# Designing a Minibinder Against a Bacterial Acyl-CoA Thioesterase

The target is a YbgC/FadM family acyl-CoA thioesterase from Alphaproteobacteria, a member of a family of enzymes that cleave the thioester bond of acyl-CoA molecules. Every structure described here, and every verdict on binding, was computed rather than measured at the bench.

Target sequence: MPVRIYYEDTDLSGVVYHANYLRFMERGRSEYFRCAGIARLASLDGPEPTAWTLRKVALEYFRPARLDDLVTVRTRCIALTGARMVAEQAIHARGELLVQGQVEACIMTRKSVQRFPARNCGYPKS

The site combined two surfaces. One was a helix presenting Ala19, Leu22, Arg23 and Glu26, with Tyr17 and His18 at its start. The other was a strand running from Trp52 to Tyr61, which offered its backbone for pairing as well as the side chains of Arg55, Lys56 and Glu60. The site therefore mixed greasy patches with charges of both signs.

The binder was a minibinder of 68 residues, and its starting sequence served as the first template.

Starting binder sequence: MRFLSSEEAIYIILMALRRADRYLNKYRNRYGRRRITVEPEDDGRVKVEVKLKDGRVIKIYFPYDELQ

Modelled complex:
């Protein structure tokens, strides 16, 4: 999933705030599920917003993304159990690994934990 | 088991880095691969672990009550 870096994503030095990579990774997970058909079920639940909730986040920062970079967010599901997903995520630009992480997450509405399909969280079957 | 919203996790990471920078003023590295781990614990705290380039590990704890 591509993401263009805008001024609003950067600090005064023109590099992306290291916490903002979580925003890009969250979009990557949402796109992952949408392509797998899971997010369609969540988006059909009316006006209530869905939100990612996080059990654990582990991020490694190697090099910064900068203003006007086109970064690629890659998402791989490495475990799917019950209502939780463990994802391996990486952000690349200019042929380089910038940020890598593992995220344990689930999608929730205000009322309940959204259940993943019992099988094959995988990546999109593309 | 406790969960964080994405916005809570972002806020915690920002807070942890500000606190880590205070601890690191004497030991700051110009270039640094940093690993940051955020994990809620069963005792009502959120543990943040910052691994520095030189291998040192800083642990910071936030009570859930202070996240609001």
């Amino acid at each position: 999933m591509p993401v263009r870096i805008y001024y609003e994503d950067t600090d005064l030095s023109g590099v992306v705030y290291h916490a903002n990579y979580l925003r890009f990774m969250e979009r990557g997970r949402s796109e992952y599920f949408r392509c797998a058909g899971i997010a369609r079920l969540a988006s059909l639940d009316g006006p209530e917003p869905t939100a990612w909730t996080l059990r654990k986040v582990a991020l490694e920062y190697f090099r910064p993304a900068r203003l006007d970079d086109l970064v690629t967010v890659r998402t791989r599901c490495i475990a799917l159990t019950g209502a939780r997903m463990v994802a391996e995520q990486a952000i690349h630009a200019r042929g380089e690994l910038l940020v890598q992480g593992q995220v344990e997450a689930c999608i929730m509405t205000r009322k309940s934990v959204q259940r993943f399909p019992a099988r094959n969280c995988g990546y999109p079957k593309s | 088991m406790r969960f964080l919203s994405s916005e809570e996790a972002i806020y915690i990471i920002l807070m942890a880095l500000r606190r880590a920078d205070r601890y690191l003023n004497k030991y700051r590295n110009r270039y640094g691969r940093r690993r940051i781990t955020v994990e809620p614990e069963d005792d009502g705290r959120v543990k943040v672990e910052v691994k520095l380039k030189d291998g040192r590990v800083i642990k910071i704890y936030f009570p859930y009550d202070e996240l609001q």

In the starting model, the binder's helix 1 laid Ile10, Ile13, Leu14 and Leu17 against the target helix, while Glu7 formed a salt bridge with the target's Arg23. The binder's strand 1 paired with the target strand through backbone hydrogen bonds from Arg34, Ile36 and Val38. Each mutant below is compared with the template of its moment.

1. The first mutant combined E7D, in helix 1, with R33E, in the loop before strand 1. It ranked level with the template, which was retained. Asp7 kept the salt bridge to the target's Arg23, as expected of another acidic residue. Arg33 had formed a salt bridge with the target's Glu60 and rested against Phe62; Glu33 only grazed His18 and Tyr61. The contacts do not explain why this loss carried no predicted cost.

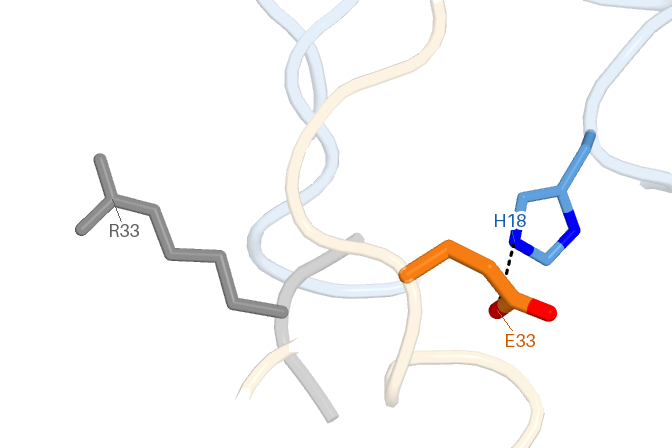
Close-up of R33E with the target's His18 in blue, the new side chain in orange and the old one in gray, the old binder being laid onto the new pose. Each close-up shows one of several predicted models, with close polar atoms joined by dashes; the discussion ignores those that don't recur across predictions.

2. L4V, in the N-terminal loop, was paired with E39D, on strand 1. The mutant underperformed the template in silico and was set aside. Leu4 had shared a backbone hydrogen bond with the target's Leu54, and Glu39 had lain along Lys56. Neither replacement could be placed with confidence. Both new side chains are shorter than the old ones, which may have weakened their hold, but the two effects cannot be separated.

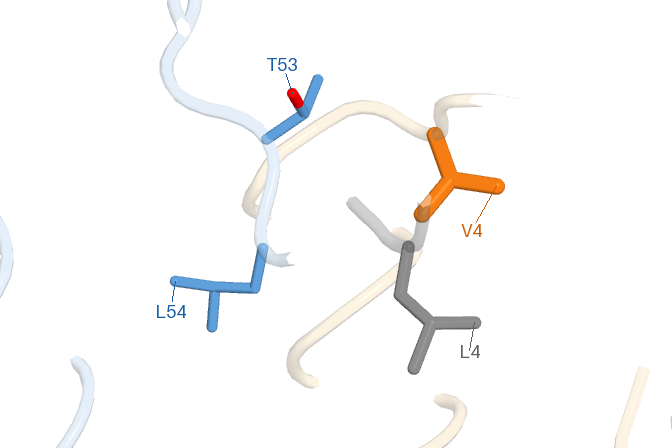
Close-up of L4V with the target's Thr53 and Leu54.

3. The next mutant carried A9V, in helix 1, and E39L, on strand 1. No real change was predicted, and the template stayed in place. Val9 filled in against the target's Leu22 and Leu54, which Ala9 had only brushed, and Leu39 still covered Lys56. Meanwhile, Arg35 lost its contact with Glu60 and Thr37 its contact with Lys56. These gains and losses may have offset one another.

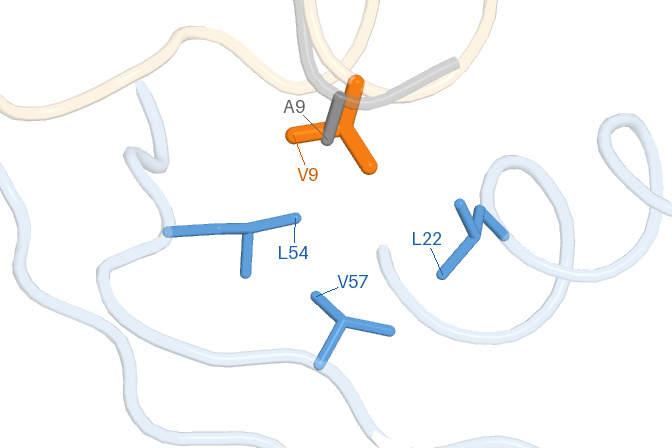
Close-up of A9V with the target's Leu22, Leu54 and Val57.

4. R33I and I36V changed the loop before strand 1 and the strand itself. The pair was predicted to improve binding by a large margin, and it became the new template. Arg33 gave up its salt bridge with the target's Glu60 and its contact with Phe62, while Ile33 nestled against His18 and Tyr61. Val36 preserved both the backbone hydrogen bond with Leu59 and the contact with Tyr61. The binder's Arg35 now formed a salt bridge with Glu60. A greasy residue at position 33 plausibly suited the aromatic surface there, though the two mutations were never tested apart.

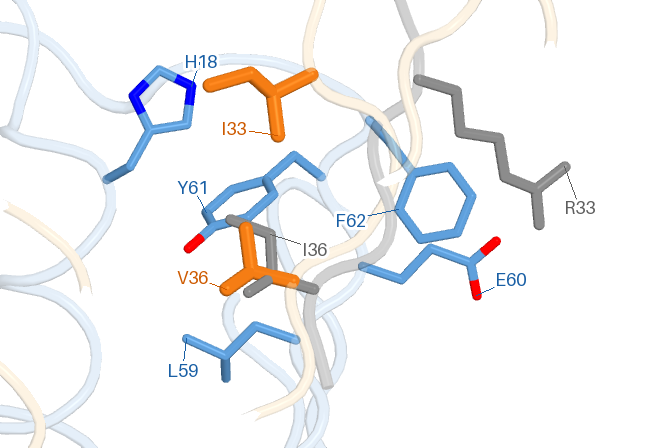
Close-up of R33I and I36V with the target's His18, Leu59, Glu60, Tyr61 and Phe62.

5. I13M, in helix 1, came together with P40V, near the end of strand 1. This mutant outperformed the template in silico and replaced it. Ile13 had touched the target's Ala19; Met13 reached Leu54, Arg55 and Val57 instead. Pro40 had merely skimmed Leu54 and Arg55, whereas Val40 made a backbone hydrogen bond with Arg55. Proline lacks the backbone N-H that strand pairing commonly uses, so valine probably extended the pairing. The binder's placement also moved, with Phe3 losing several contacts and Ala9, Ile10 and Leu14 gaining some. Credit remains shared between the two mutations.

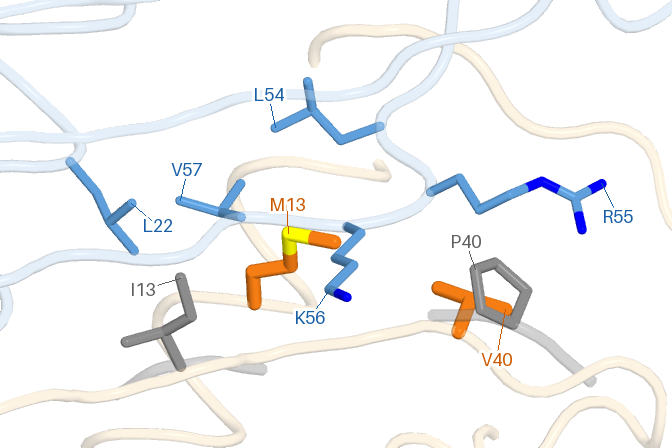
Close-up of I13M and P40V, with the old binder laid onto the new pose, and the target's Leu22, Leu54, Arg55, Lys56 and Val57.

6. V38D was a single mutation in the middle of strand 1. It was expected to hurt binding, so the template was kept. The backbone hydrogen bond with the target's Val57 survived, which means the predicted penalty did not come from losing that bond. More likely, a charged side chain fitted this position less well than a greasy one. The binder's Asp21 also lost its hydrogen bond to Tyr17.

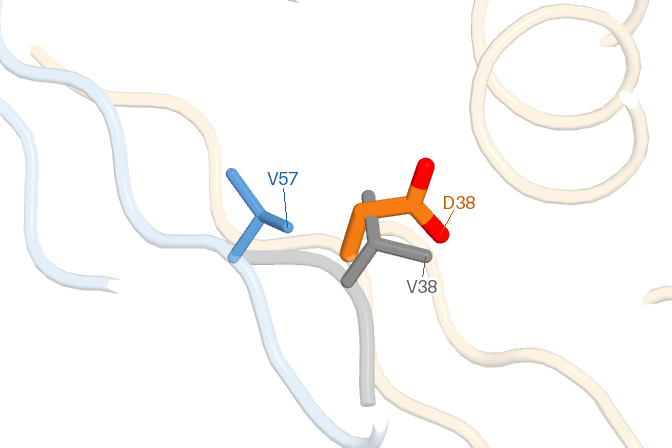
Close-up of V38D with the target's Val57.

7. R2Y, in the N-terminal loop, was joined by E39R, on strand 1. The result was a tie, and the template went forward unaltered. Arg2 had only skimmed the target's Val113, and Tyr2 found no lasting partner. Arg39 replaced a contact with Lys56 by a position near Arg55, where like charges should repel. Thr37 gained contact with Ala58, which may have helped to compensate.

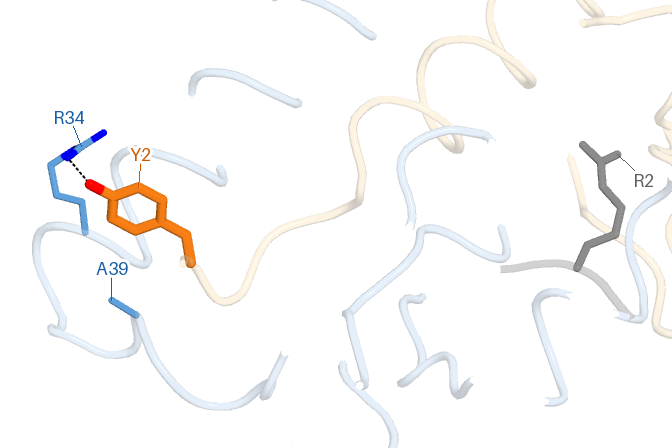
Close-up of R2Y, with the old binder laid onto the new pose, and the target's Arg34 and Ala39.

8. G44D, on strand 2, and D65E, in the C-terminal loop, were introduced together. The mutant was predicted to bind about as well as the template, which remained in use. Gly44 had made only marginal contact with the target's Phe116, and Asp44 made none that lasted; residue 65 had no stable contact before or after. Mutations so far from the main interface had little to disturb.

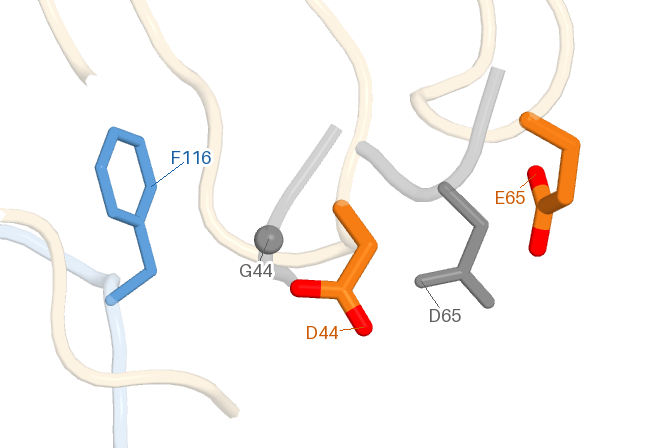
Close-up of G44D and D65E with the target's Phe116.

9. E41T, on strand 1, was combined with K59E, on strand 3. Predicted binding was essentially unchanged, and neither mutation was adopted. Glu41 had lightly touched the target's Phe116 and Lys59 had lightly touched Pro124; both touches disappeared. Even a reversal of charge at position 59 had no visible effect, probably because that side chain had no firm partner.

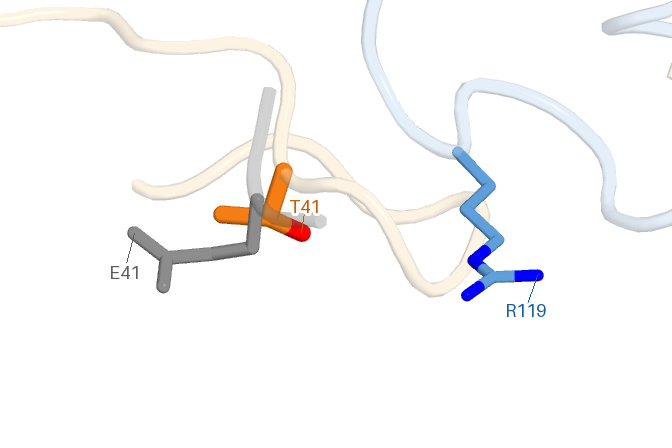
Close-up of E41T with the target's Arg119.

10. R18H, in helix 1, accompanied I60L, on strand 3. The mutant neither gained nor lost in rank, and the template persisted. Arg18 had rested on the target's Tyr17 but sat near Arg23, another positive charge. His18 kept only a glancing contact with Tyr17. Losing a contact while easing a repulsion may have balanced out. Residue 60 made no stable contact in either form.

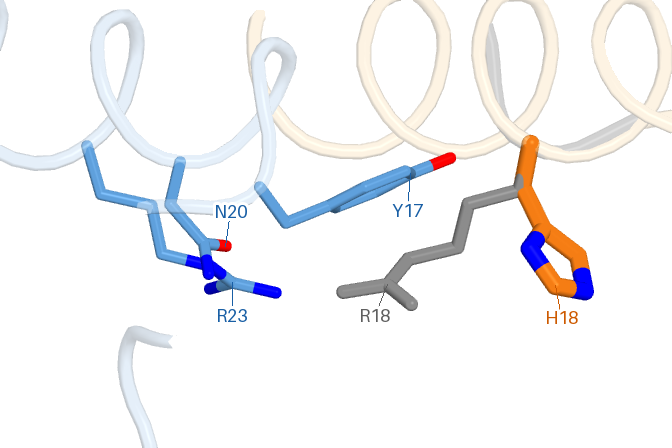
Close-up of R18H with the target's Tyr17, Asn20 and Arg23.

11. D21V, in helix 1, was tested with R45T, on strand 2. It matched the template in silico without displacing it. Asp21 had hydrogen-bonded to the target's Tyr17; Val21 lay against His18 instead. One polar contact thus gave way to a nonpolar one at no predicted cost, which suggests that the hydrogen bond was dispensable. Residue 45 was away from the target throughout.

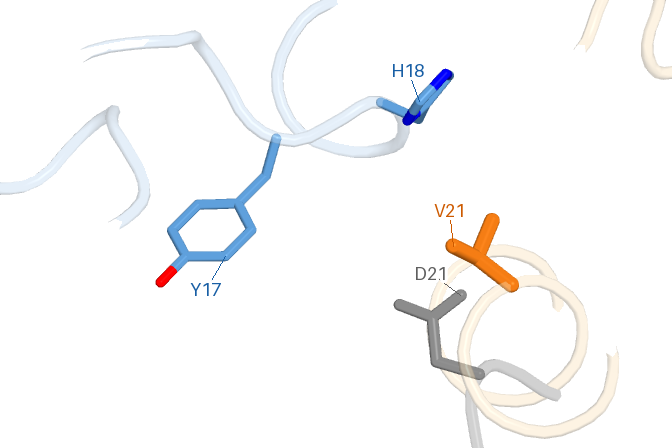
Close-up of D21V with the target's Tyr17 and His18.

12. M1Q, at the N-terminus, was coupled with D43Y, in a loop. There was no meaningful predicted difference, so the template stood. Met1 had brushed the target's Val113, Gln114 and Arg115, and Gln1 brushed only Gln114. Tyr43 added a faint touch on Pro117 to the existing one on Phe116. The larger aromatic side chain evidently found no firm surface to rest on.

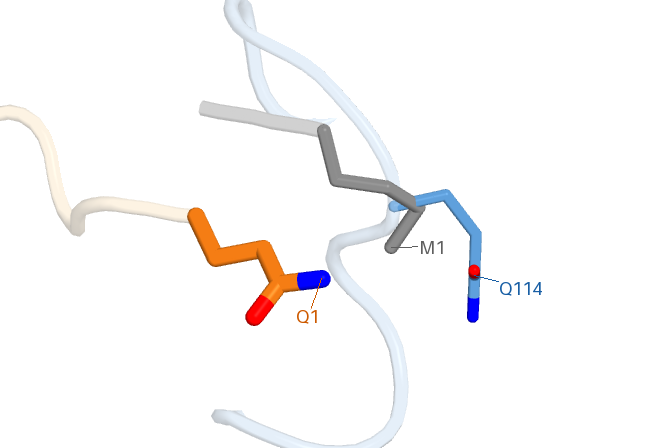
Close-up of M1Q, with the old binder laid onto the new pose, and the target's Gln114.

13. L14V was made alone, in helix 1. It ranked on a par with the template, which was not replaced. Leu14 had covered the target's Ala19, Leu22 and Arg23; the smaller Val14 let go of Ala19 but held the other two. Enough nonpolar contact probably remained.

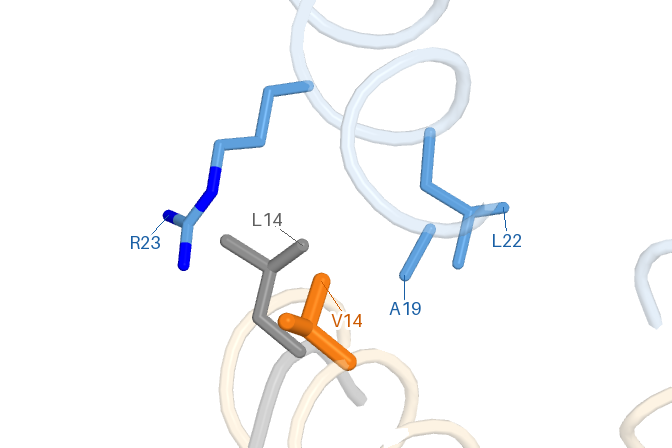
Close-up of L14V with the target's Ala19, Leu22 and Arg23.

14. L14Y, in helix 1, was combined with V38K, on strand 1. The mutant ranked far lower, and the template was left intact. Tyr14 touched the target's Tyr17 and Ala19 but no longer Leu22 or Arg23. Lys38 kept the backbone pairing with Val57 and even added a side-chain hydrogen bond to the backbone of Leu54. The binder's placement moved, however, costing Ile10 its contact with Glu26 and Met13 its contact with Leu54. The bulk of tyrosine, the charge of lysine, or both may have forced the move.

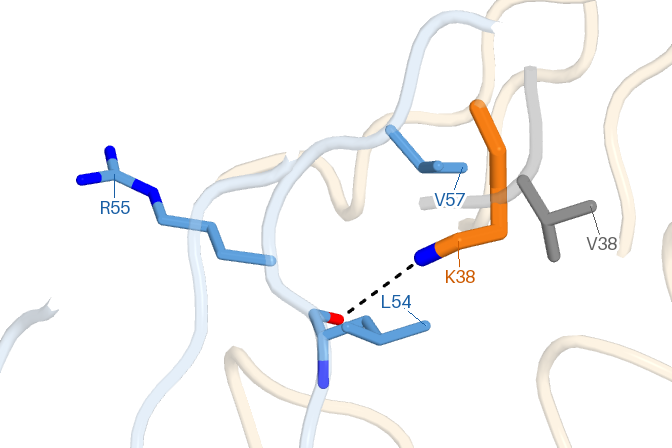
Close-up of V38K with the target's Leu54, Arg55 and Val57.

15. F3Q changed a single residue in the N-terminal loop. It was predicted to improve binding and became the template. Phe3 had lain against the target's Val113, whereas Gln3 had no steady partner, and the binder's placement moved. The contacts alone do not account for the gain; perhaps a large greasy side chain was poorly used there, and a polar one was easier to leave exposed.

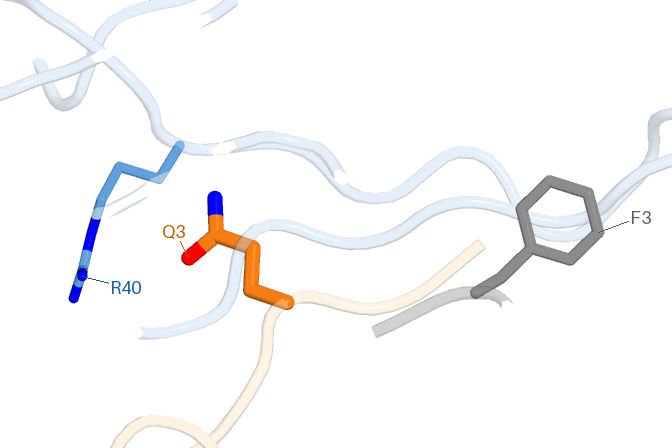
Close-up of F3Q, with the old binder laid onto the new pose, and the target's Arg40.

16. L14V returned on the new template, this time with V57I, on strand 3. The mutant underperformed in silico and was rejected. Val14 exchanged the target's Ala19 for Arg23 while keeping Leu22, and the placement moved, with Met13 losing Arg55. Residue 57 touched nothing on the target in either form. Because L14V alone had been neutral on an earlier template, the contacts do not settle which mutation was responsible.

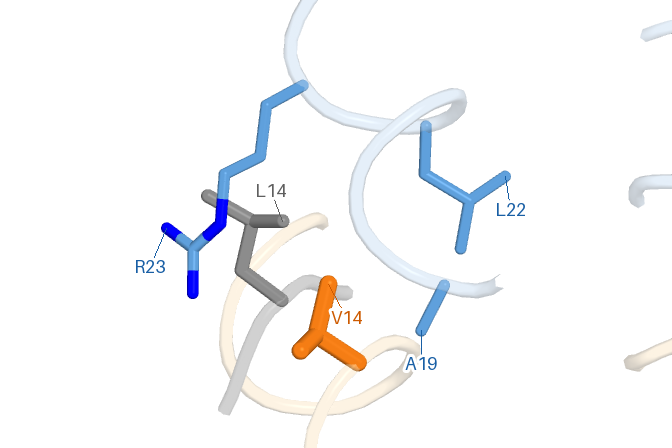
Close-up of L14V with the target's Ala19, Leu22 and Arg23.

The best design was therefore the template that emerged from F3Q, which also carried R33I, I36V, I13M and P40V. It ranked far higher than the starting binder, and its interface was predicted with confidence.

Final binder sequence: MRQLSSEEAIYIMLMALRRADRYLNKYRNRYGIRRVTVEVEDDGRVKVEVKLKDGRVIKIYFPYDELQ

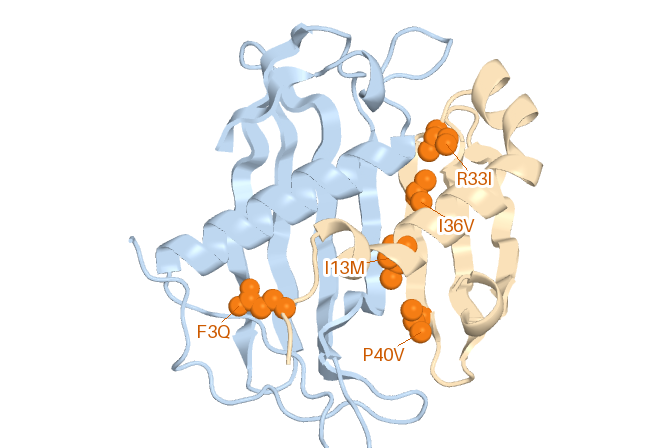
The whole final complex, with the target in pale blue, the binder in pale orange and the side chains that differ from the start as orange spheres.

**What this target wants from a binder.** The predictions favored a greasy helix face beside a well-paired strand. In helix 1, Ile10, Met13, Leu14 and Leu17 covered the target's Ala19, Leu22 and Leu54. Position 14 accepted valine in one setting, but tyrosine appeared only in a mutant that fared much worse. An acidic residue at position 7 met Arg23, and aspartate kept that salt bridge.

On strand 1, backbone pairing ran from Arg34 to Val40, and Arg35 answered the target's Glu60. Position 38 favored valine: aspartate alone was predicted to impair binding, and lysine appeared in the much weaker double mutant, although both preserved the backbone pairing. Isoleucine at 33, valine at 36, methionine at 13 and valine at 40 all came from favorable pairs, so their individual shares remain unknown.

Position 39 was more tolerant, since leucine and arginine each appeared in neutral mutants; aspartate appeared in a poorer one, alongside L4V. At position 3, glutamine was favored over phenylalanine. Changes at the rim, where contacts were faint or absent, mostly made no predicted difference. The predictions thus advise against charge in the middle of the strand, and against counting contacts as a substitute for judging the whole fit.